Engineer: The binder covers a largely hydrophobic helical face of a bacterial molecular chaperone, along with a neighbouring loop.

The target sequence is: MDLLSKKILAELEHMQQAGRLLRNMSLARMLPMDSGGWQPPLDVYEGEDEFYIYCDLAGADRDSLSVIAEEHRVRISGRRQLPPRHAIVCVHQLEIELGPFNRVVSLPAAIDVDRVTSAYQQGMLIITMPKKQRKSKVNIRITPGE

The starting binder, a 77-residue minibinder, is: SIVEKIKKHKKEVAKIAGLENSKYVKEYLKAADKLIYVLENGSGEEAEKIALENLEIMKKAWRKVLGEIYKKMHGLN

Predicted complex (target, then binder):
């Protein structure tokens, strides 16, 4: 592929990415939150008694954040919008995902949905999910005879 | 091919709702047509120069089209 062809291809891909990001923001406003939107990046960690999710949601609208926990999965949804500026007359580059977002995380063991907690700190959504406890031993009390 | 990719993006740009009369959309489409023509029919140093000129026109016009879309999405006119 000659130098001209490589330059044309690179510019087209850049143009298409920017257009796609803007269109996805616009189209997602017309769709239900749980069926569309971008997927925030996240990590899932497992300790002995808990799972942890760290989800990168810098700039998200805190009032729109929703965490729905089920025994084996967690759904994260909300909206991220940057303040508009009247002075903007052109866009040179877009890489930041904006608009509604939705992510579902499957977990390898059951969690205690009533004890799930979350916090949004400095743009990071942190979800703590205690594992569902199972009894491994039962102490049977022997009543003394009379 | 590259020509087919340019033609595809032209169709997408021409269909942007609310920008049917945008001068920047028109500038993009015109430069894209010239680029397609030169890629299909030209050769040598002069054809390469014309291709690069129209690619630059397309890039600048597209950035303005994105600005128009941005304003529409935020209710800014």
């Amino acid at each position: 592929m000659d130098l001209l062809s490589k330059k044309i291809l690179a510019e087209l891909e850049h143009m298409q990415q920017a257009g796609r990001l803007l269109r996805n923001m616009s189209l997602a406003r017309m769709l239900p939150m749980d069926s569309g939107g971008w997927q925030p990046p996240l990590d899932v960690y497992e300790g002995e008694d808990e799972f942890y999710i760290y989800c990168d949601l810098a700039g998200a609208d805190r009032d729109s954040l929703s965490v729905i926990a089920e025994e084996h999965r967690v759904r994260i949804s909300g909206r991220r919008q940057l303040p508009p500026r009247h002075a903007i007359v052109c866009v040179h580059q877009l890489e930041i995902e904006l608009g509604p977002f939705n992510r579902v995380v499957s977990l390898p063991a059951a969690i205690d949905v009533d004890r799930v907690t979350s916090a949004y700190q400095q743009g990071m959504l942190i979800i703590t999910m205690p594992k569902k406890q199972r009894k491994s031993k039962v102490n049977i009390r022997i009543t003394p005879g009379e | 091919s590259i020509v087919e990719k340019i033609k595809k993006h032209k169709k997408e740009v021409a269909k942007i709702a609310g920008l049917e009369n945008s001068k920047y959309v028109k500038e993009y489409l015109k430069a894209a047509d010239k680029l397609i023509y030169v890629l299909e029919n030209g050769s040598g140093e002069e054809a390469e120069k014309i291709a690069l000129e129209n690619l630059e026109i397309m890039k600048k016009a597209w950035r303005k089209v994105l600005g128009e879309i941005y304003k529409k999405m935020h209710g800014l006119n």

Analyst: All structures and outcomes here come from computer prediction, and none is confirmed by experiment. The binder's first and third helices lie against the target's helical stretch from Leu4 onward, and the third also reaches the loop around target Val91.

Engineer: The first mutant combines p.Ala17Pro and p.Gly67Ala. Binder Ala17, in a loop, has no lasting target contact, while Gly67, in the third helix, grazes target Val89, Cys90 and Val91. What happens?

Analyst: It ranks better and becomes the incumbent, the design to beat. Ala67 rests against target Val89 and Cys90, while Pro17 makes no stable contact. A methyl group may fill a gap and steady the helix, and proline may stiffen the loop, but their contributions cannot be separated.

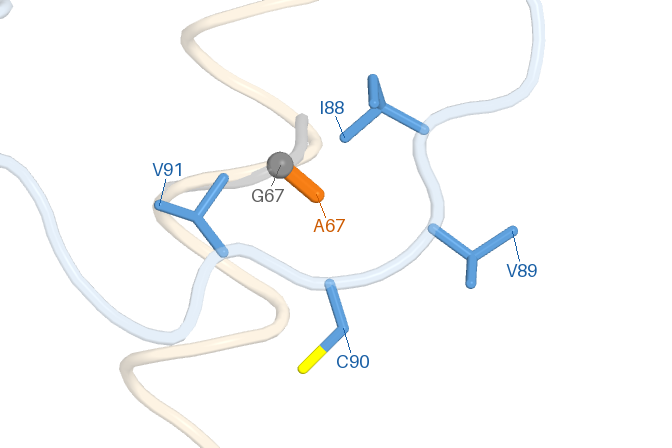
The p.Gly67Ala site beside target Ile88 to Val91, with the old side chain gray, the new one orange and target residues blue. Each close-up shows one of several predicted models, with close polar atoms joined by dashes; the text goes by what most predictions agree on, which may be fewer bonds.

Engineer: What about p.Lys64Phe? The lysine, in the third helix, only brushes target Val89.

Analyst: The ranking is about the same, so the incumbent stays. The ring lies on target Val89 and Cys90, but extra hydrophobic contact here apparently adds little.

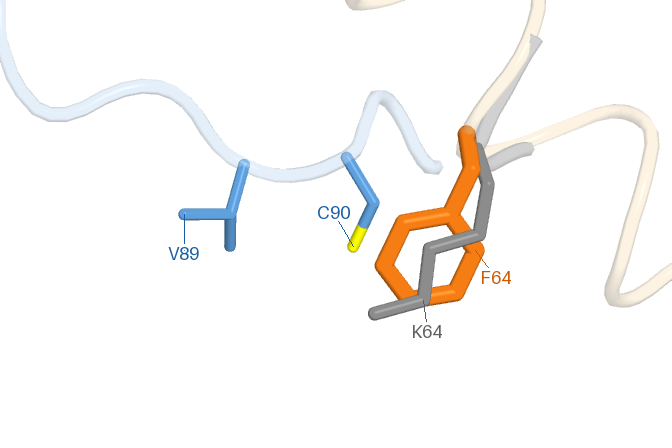
The p.Lys64Phe site with target Val89 and Cys90.

Engineer: In the first helix, binder Ile2 sits against target Ser5, Ile8 and Leu9. How does p.Ile2Glu fare?

Analyst: It ranks level and is not kept. Glutamate hydrogen-bonds to target Ser5 and still touches Ile8 and Leu9, perhaps because a charge near the chain's end can stay in water.

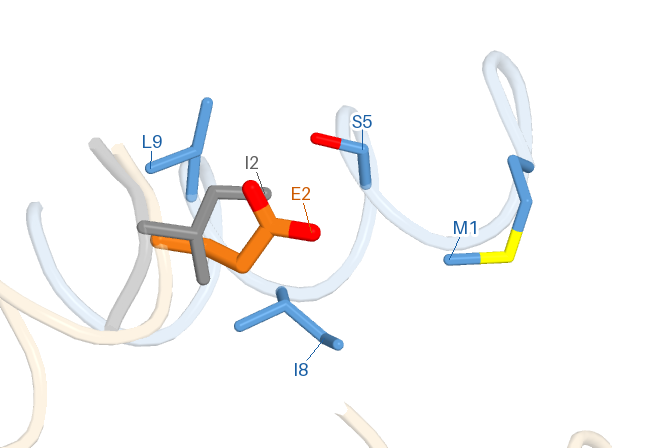
The p.Ile2Glu site with target Ser5, Ile8 and Leu9.

Engineer: And p.Ile2Val, against those same target residues?

Analyst: This is also a tie, leaving Ile2 in place. Valine preserves the contacts, so the position seems tolerant of both size and polarity.

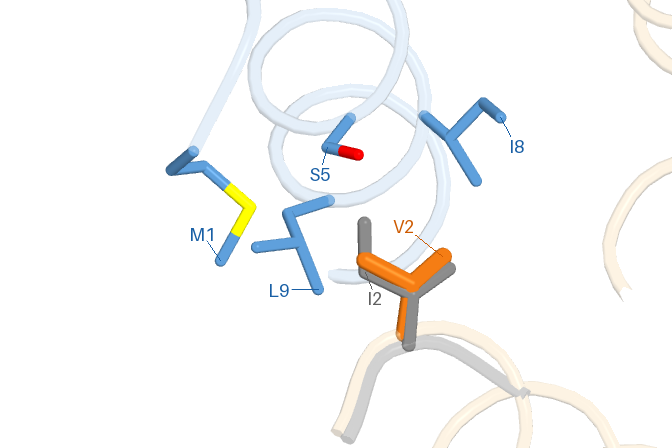
The p.Ile2Val site with target Ser5, Ile8 and Leu9.

Engineer: Binder Leu55, in the third helix, contacts target Ile8 and Glu11. What does p.Leu55Phe do?

Analyst: It ranks worse and is dropped. No reliable binding arrangement emerges, so there are no new contacts to read. The rigid ring may be too bulky for the space leucine fills.

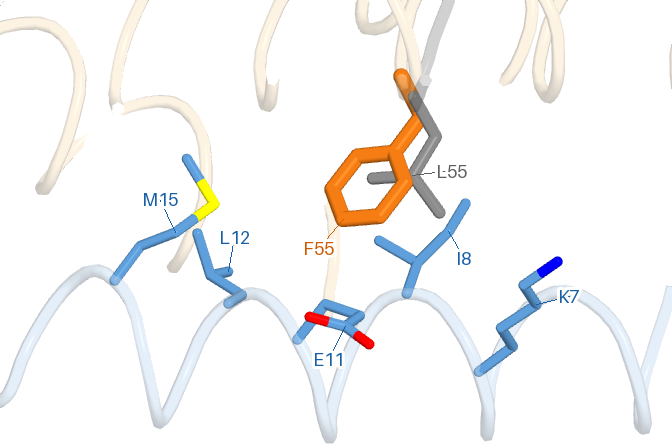
The p.Leu55Phe site with target Lys7, Ile8, Glu11, Leu12 and Met15.

Engineer: Next come p.Ile16Met and p.Leu52Glu. Binder Ile16 is a loop residue without a consistent target contact, and Leu52, in the third helix, leans on target Leu4 and Lys7.

Analyst: The pair ranks much like the incumbent, which stands. Met16 finds no regular partner, and Glu52 retains the contact with target Leu4, plausibly through its carbon stem.

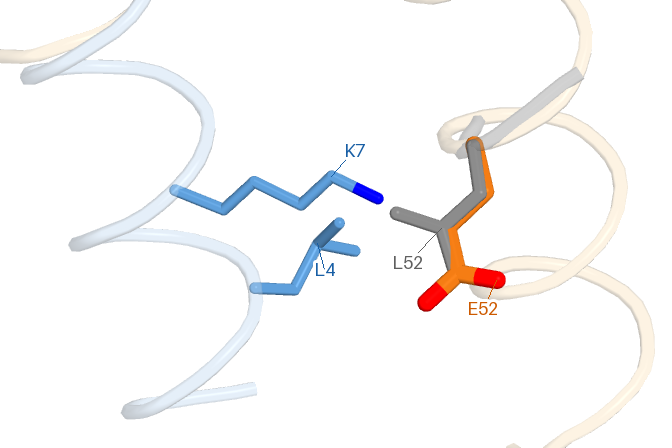
The p.Leu52Glu site with target Leu4 and Lys7.

Engineer: Binder Arg63, in the third helix, touches target Cys90, Val91 and His92, with a backbone-to-backbone hydrogen bond to Val91. What comes of p.Arg63His?

Analyst: The rank hardly moves, and arginine stays. Histidine keeps those contacts and adds hydrogen bonds to target His92, so extra bonds alone need not help.

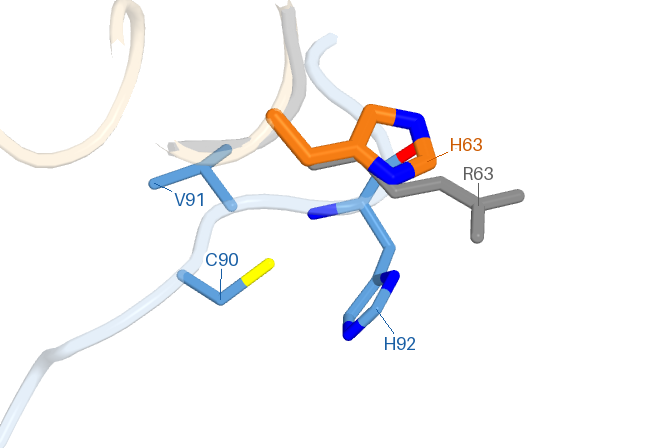
The p.Arg63His site with target Cys90, Val91 and His92.

Engineer: Now take p.Lys5Ile, p.Leu52Glu and p.Arg63Gln together. Binder Lys5, in the first helix, touches target Leu9, Leu52 touches target Leu4 and Lys7, and Arg63 lies along the target loop.

Analyst: This mutant ranks better, and all three carry forward. Ile5 meets target Leu12, Glu52 stays on Leu4, and Gln63 keeps the backbone bond to Val91 while hydrogen-bonding to His92. Binder Ile16 and Pro17 also reach the target helix. Isoleucine plausibly suits the leucine-rich surface, but no single replacement can take the credit.

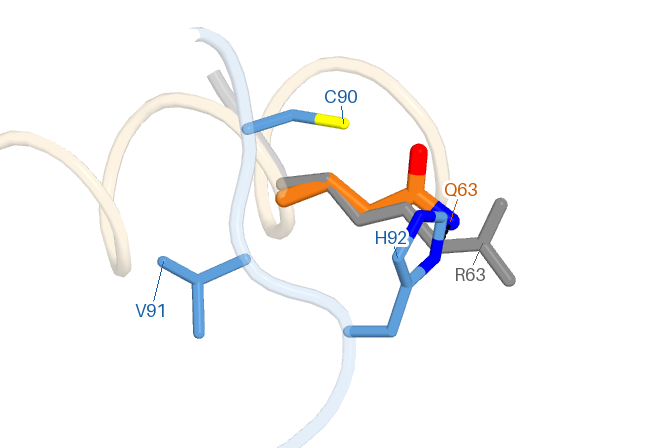
The p.Arg63Gln site with target Cys90, Val91 and His92.

Engineer: How about p.His9Met, p.Lys15Ser and p.Gln63Arg? In the binder's first helix, His9 rests on target Met15 and Lys15 skims target Ser26. Gln63 bonds to target Val91 and His92.

Analyst: Together they rank worse and are discarded. Met9 spreads across target Leu12, Met15 and Gln16, Ser15 has no lasting contact, and Arg63 lacks the hydrogen bond to target His92. Binder Ile16 and Pro17 lose their hold too. Any of these could matter.

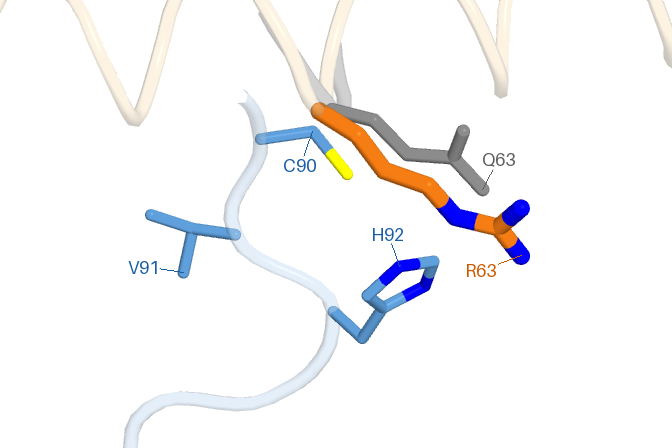
The p.Gln63Arg site with target Cys90, Val91 and His92.

Engineer: And p.His9Met alone, replacing the histidine against target Met15?

Analyst: It too ranks worse, so His9 remains. Methionine again touches target Leu12, Met15 and Gln16, while binder Ile16 loses target Leu22 and binder Pro17 loses target Met25. This replacement is enough to hurt, possibly by shifting how the first helix and following loop sit.

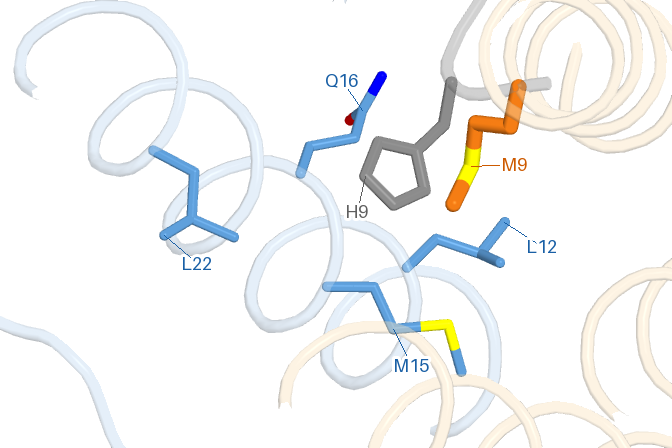
The p.His9Met site with target Leu12, Met15, Gln16 and Leu22.

Engineer: Binder Trp62, in the third helix, lies on target Met15. What is the effect of p.Trp62Arg?

Analyst: It ranks better and takes over as the incumbent. Arginine runs along target Glu11, His14 and Met15 and forms a salt bridge with Glu11. Its long stem probably preserves hydrophobic contact while its tip supplies a matching charge that tryptophan lacks. Contacts along the binder's first helix also shift.

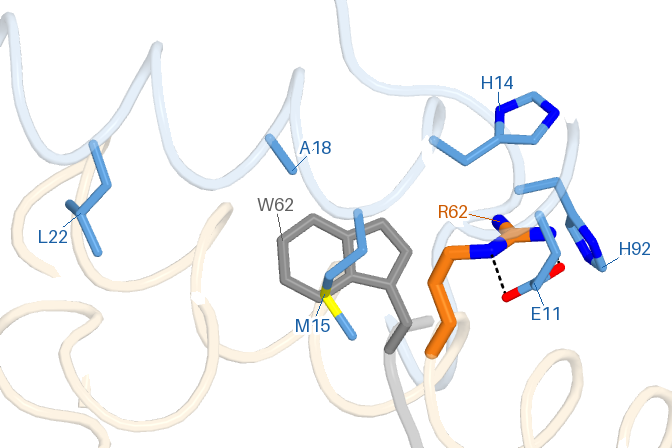
The p.Trp62Arg site with target Glu11, His14, Met15 and Ala18.

Engineer: Consider p.Ile16Met with p.Glu48Asp. Binder Ile16 now lightly touches target Met15 and Leu22, and Glu48, in the third helix, has no persistent target contact.

Analyst: There is no real change in rank, and neither is adopted. Met16 settles on target Met15, and Asp48 just reaches target Leu4. Binder Pro17 and Leu19 gain target Leu22, but binder His9 loses target Gln16, which may offset that.

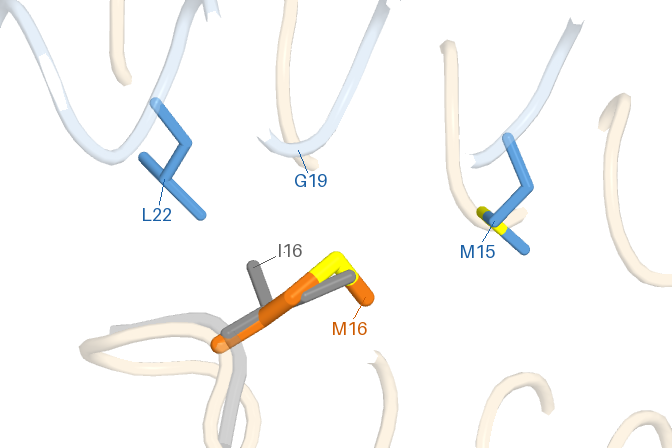
The p.Ile16Met site in the mutant with p.Glu48Asp, showing target Met15, Gly19 and Leu22.

Engineer: What if p.Ile16Met comes with p.Glu56Lys? Ile16 has the same light contacts, and binder Glu56, in the third helix, has no stable ones.

Analyst: That ranks even with the incumbent, which holds. Met16 grazes target Met15, Gly19 and Leu22. Lys56 finds no partner, which probably explains why the charge reversal is tolerated.

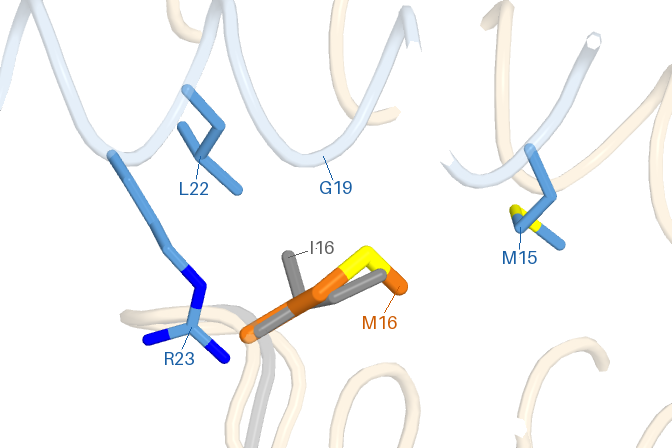
The p.Ile16Met site in the mutant with p.Glu56Lys, showing target Met15, Gly19, Leu22 and Arg23.

Engineer: Then there is p.Ile2His with p.Met73Arg. Binder Ile2 touches target Ile8 and Leu9. Met73, late in the third helix, nestles against target Leu21, Met25 and Leu98, and its backbone bonds to Gln81.

Analyst: This one ranks worse and is set aside. His2 hydrogen-bonds to target Ser5 but loses Ile8. Arg73 gains a bond to the backbone of target Ile96 but loses Leu21. Since position 2 tolerates other replacements, a charge in a hydrophobic pocket is the likelier culprit, though that is not isolated.

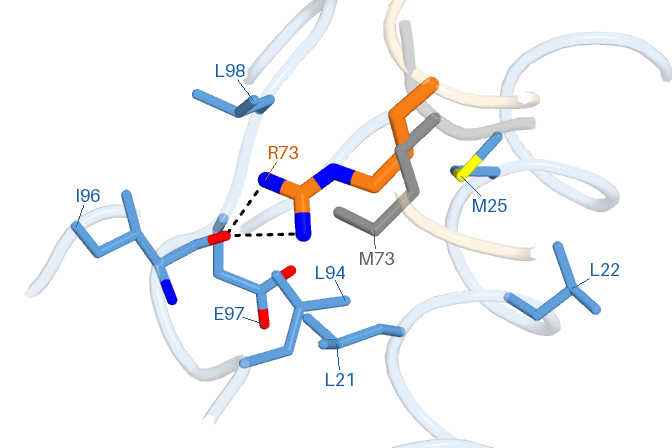
The p.Met73Arg site with target Leu21, Met25, Ile96 and Leu98.

Engineer: What does p.Ile16Met do by itself, where isoleucine brushes target Met15 and Leu22?

Analyst: It ranks about the same, so Ile16 stays. Methionine skims target Met15, Gly19 and Leu22, and binder Pro17, Leu19 and His9 shift as before. Either hydrophobic side chain seems adequate at this edge.

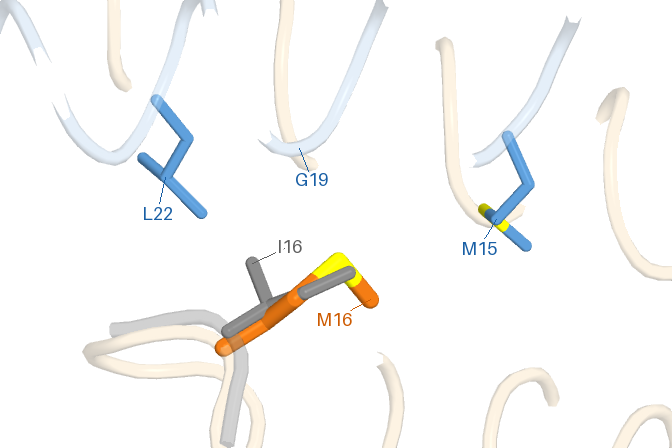
The p.Ile16Met site with target Met15, Gly19 and Leu22.

Engineer: And p.Arg62Glu with p.Leu66Pro? Binder Arg62 forms the salt bridge to target Glu11, and Leu66, a turn further along, sits against target Ala18, Val91 and Leu94.

Analyst: The mutant ranks far worse and is rejected, with no dependable placement on the target. Glutamate would likely repel target Glu11, while proline could kink the helix and remove leucine's packing. Either or both may be responsible.

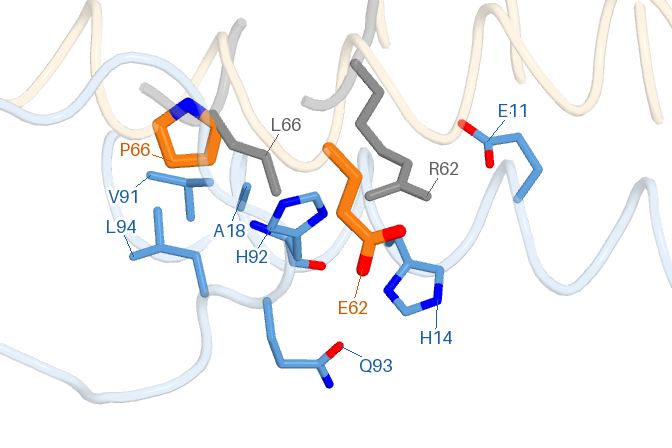
The p.Arg62Glu and p.Leu66Pro sites laid onto the incumbent's pose, with target Glu11, His14, Ala18, Val91 and Leu94.

Engineer: Which design is best overall?

Analyst: The one carrying p.Lys5Ile, p.Ala17Pro, p.Leu52Glu, p.Trp62Arg, p.Arg63Gln and p.Gly67Ala. It ranks far better than the start, and its interface is predicted with confidence.

Its sequence is: SIVEIIKKHKKEVAKIPGLENSKYVKEYLKAADKLIYVLENGSGEEAEKIAEENLEIMKKARQKVLAEIYKKMHGLN

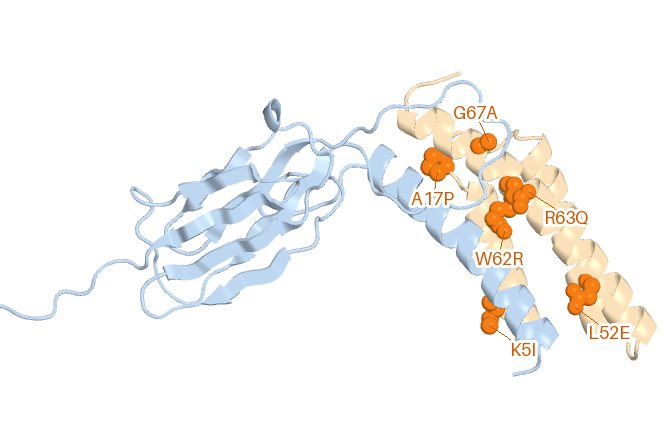
The whole final complex, with the target pale blue, the binder pale orange and side chains that differ from the start as orange spheres.

Engineer: So what does this target want from a binder?

Analyst: The predictions favor a third helix that bridges the target's helical face and loop. Binder Leu55, Leu66, Ile69 and Met73 supply aliphatic packing from target Ile8 to Met25 and Leu98, while Tyr70 covers target Ile88 and Val91. The clearest single gain is a long, positive side chain at binder position 62, facing target Glu11.

Also favored, though only in combination, are alanine at binder position 67 against target Cys90, glutamine at 63 bonding to target Val91 and His92, isoleucine at 5, proline at 17, and glutamate at 52, which finally pairs with target Lys7. Binder positions 2, 16 and 64 look forgiving.

The predictions argue for keeping binder His9 over methionine and avoiding phenylalanine at 55. Less certainly, they warn against arginine at 73, an acid at 62 and proline at 66.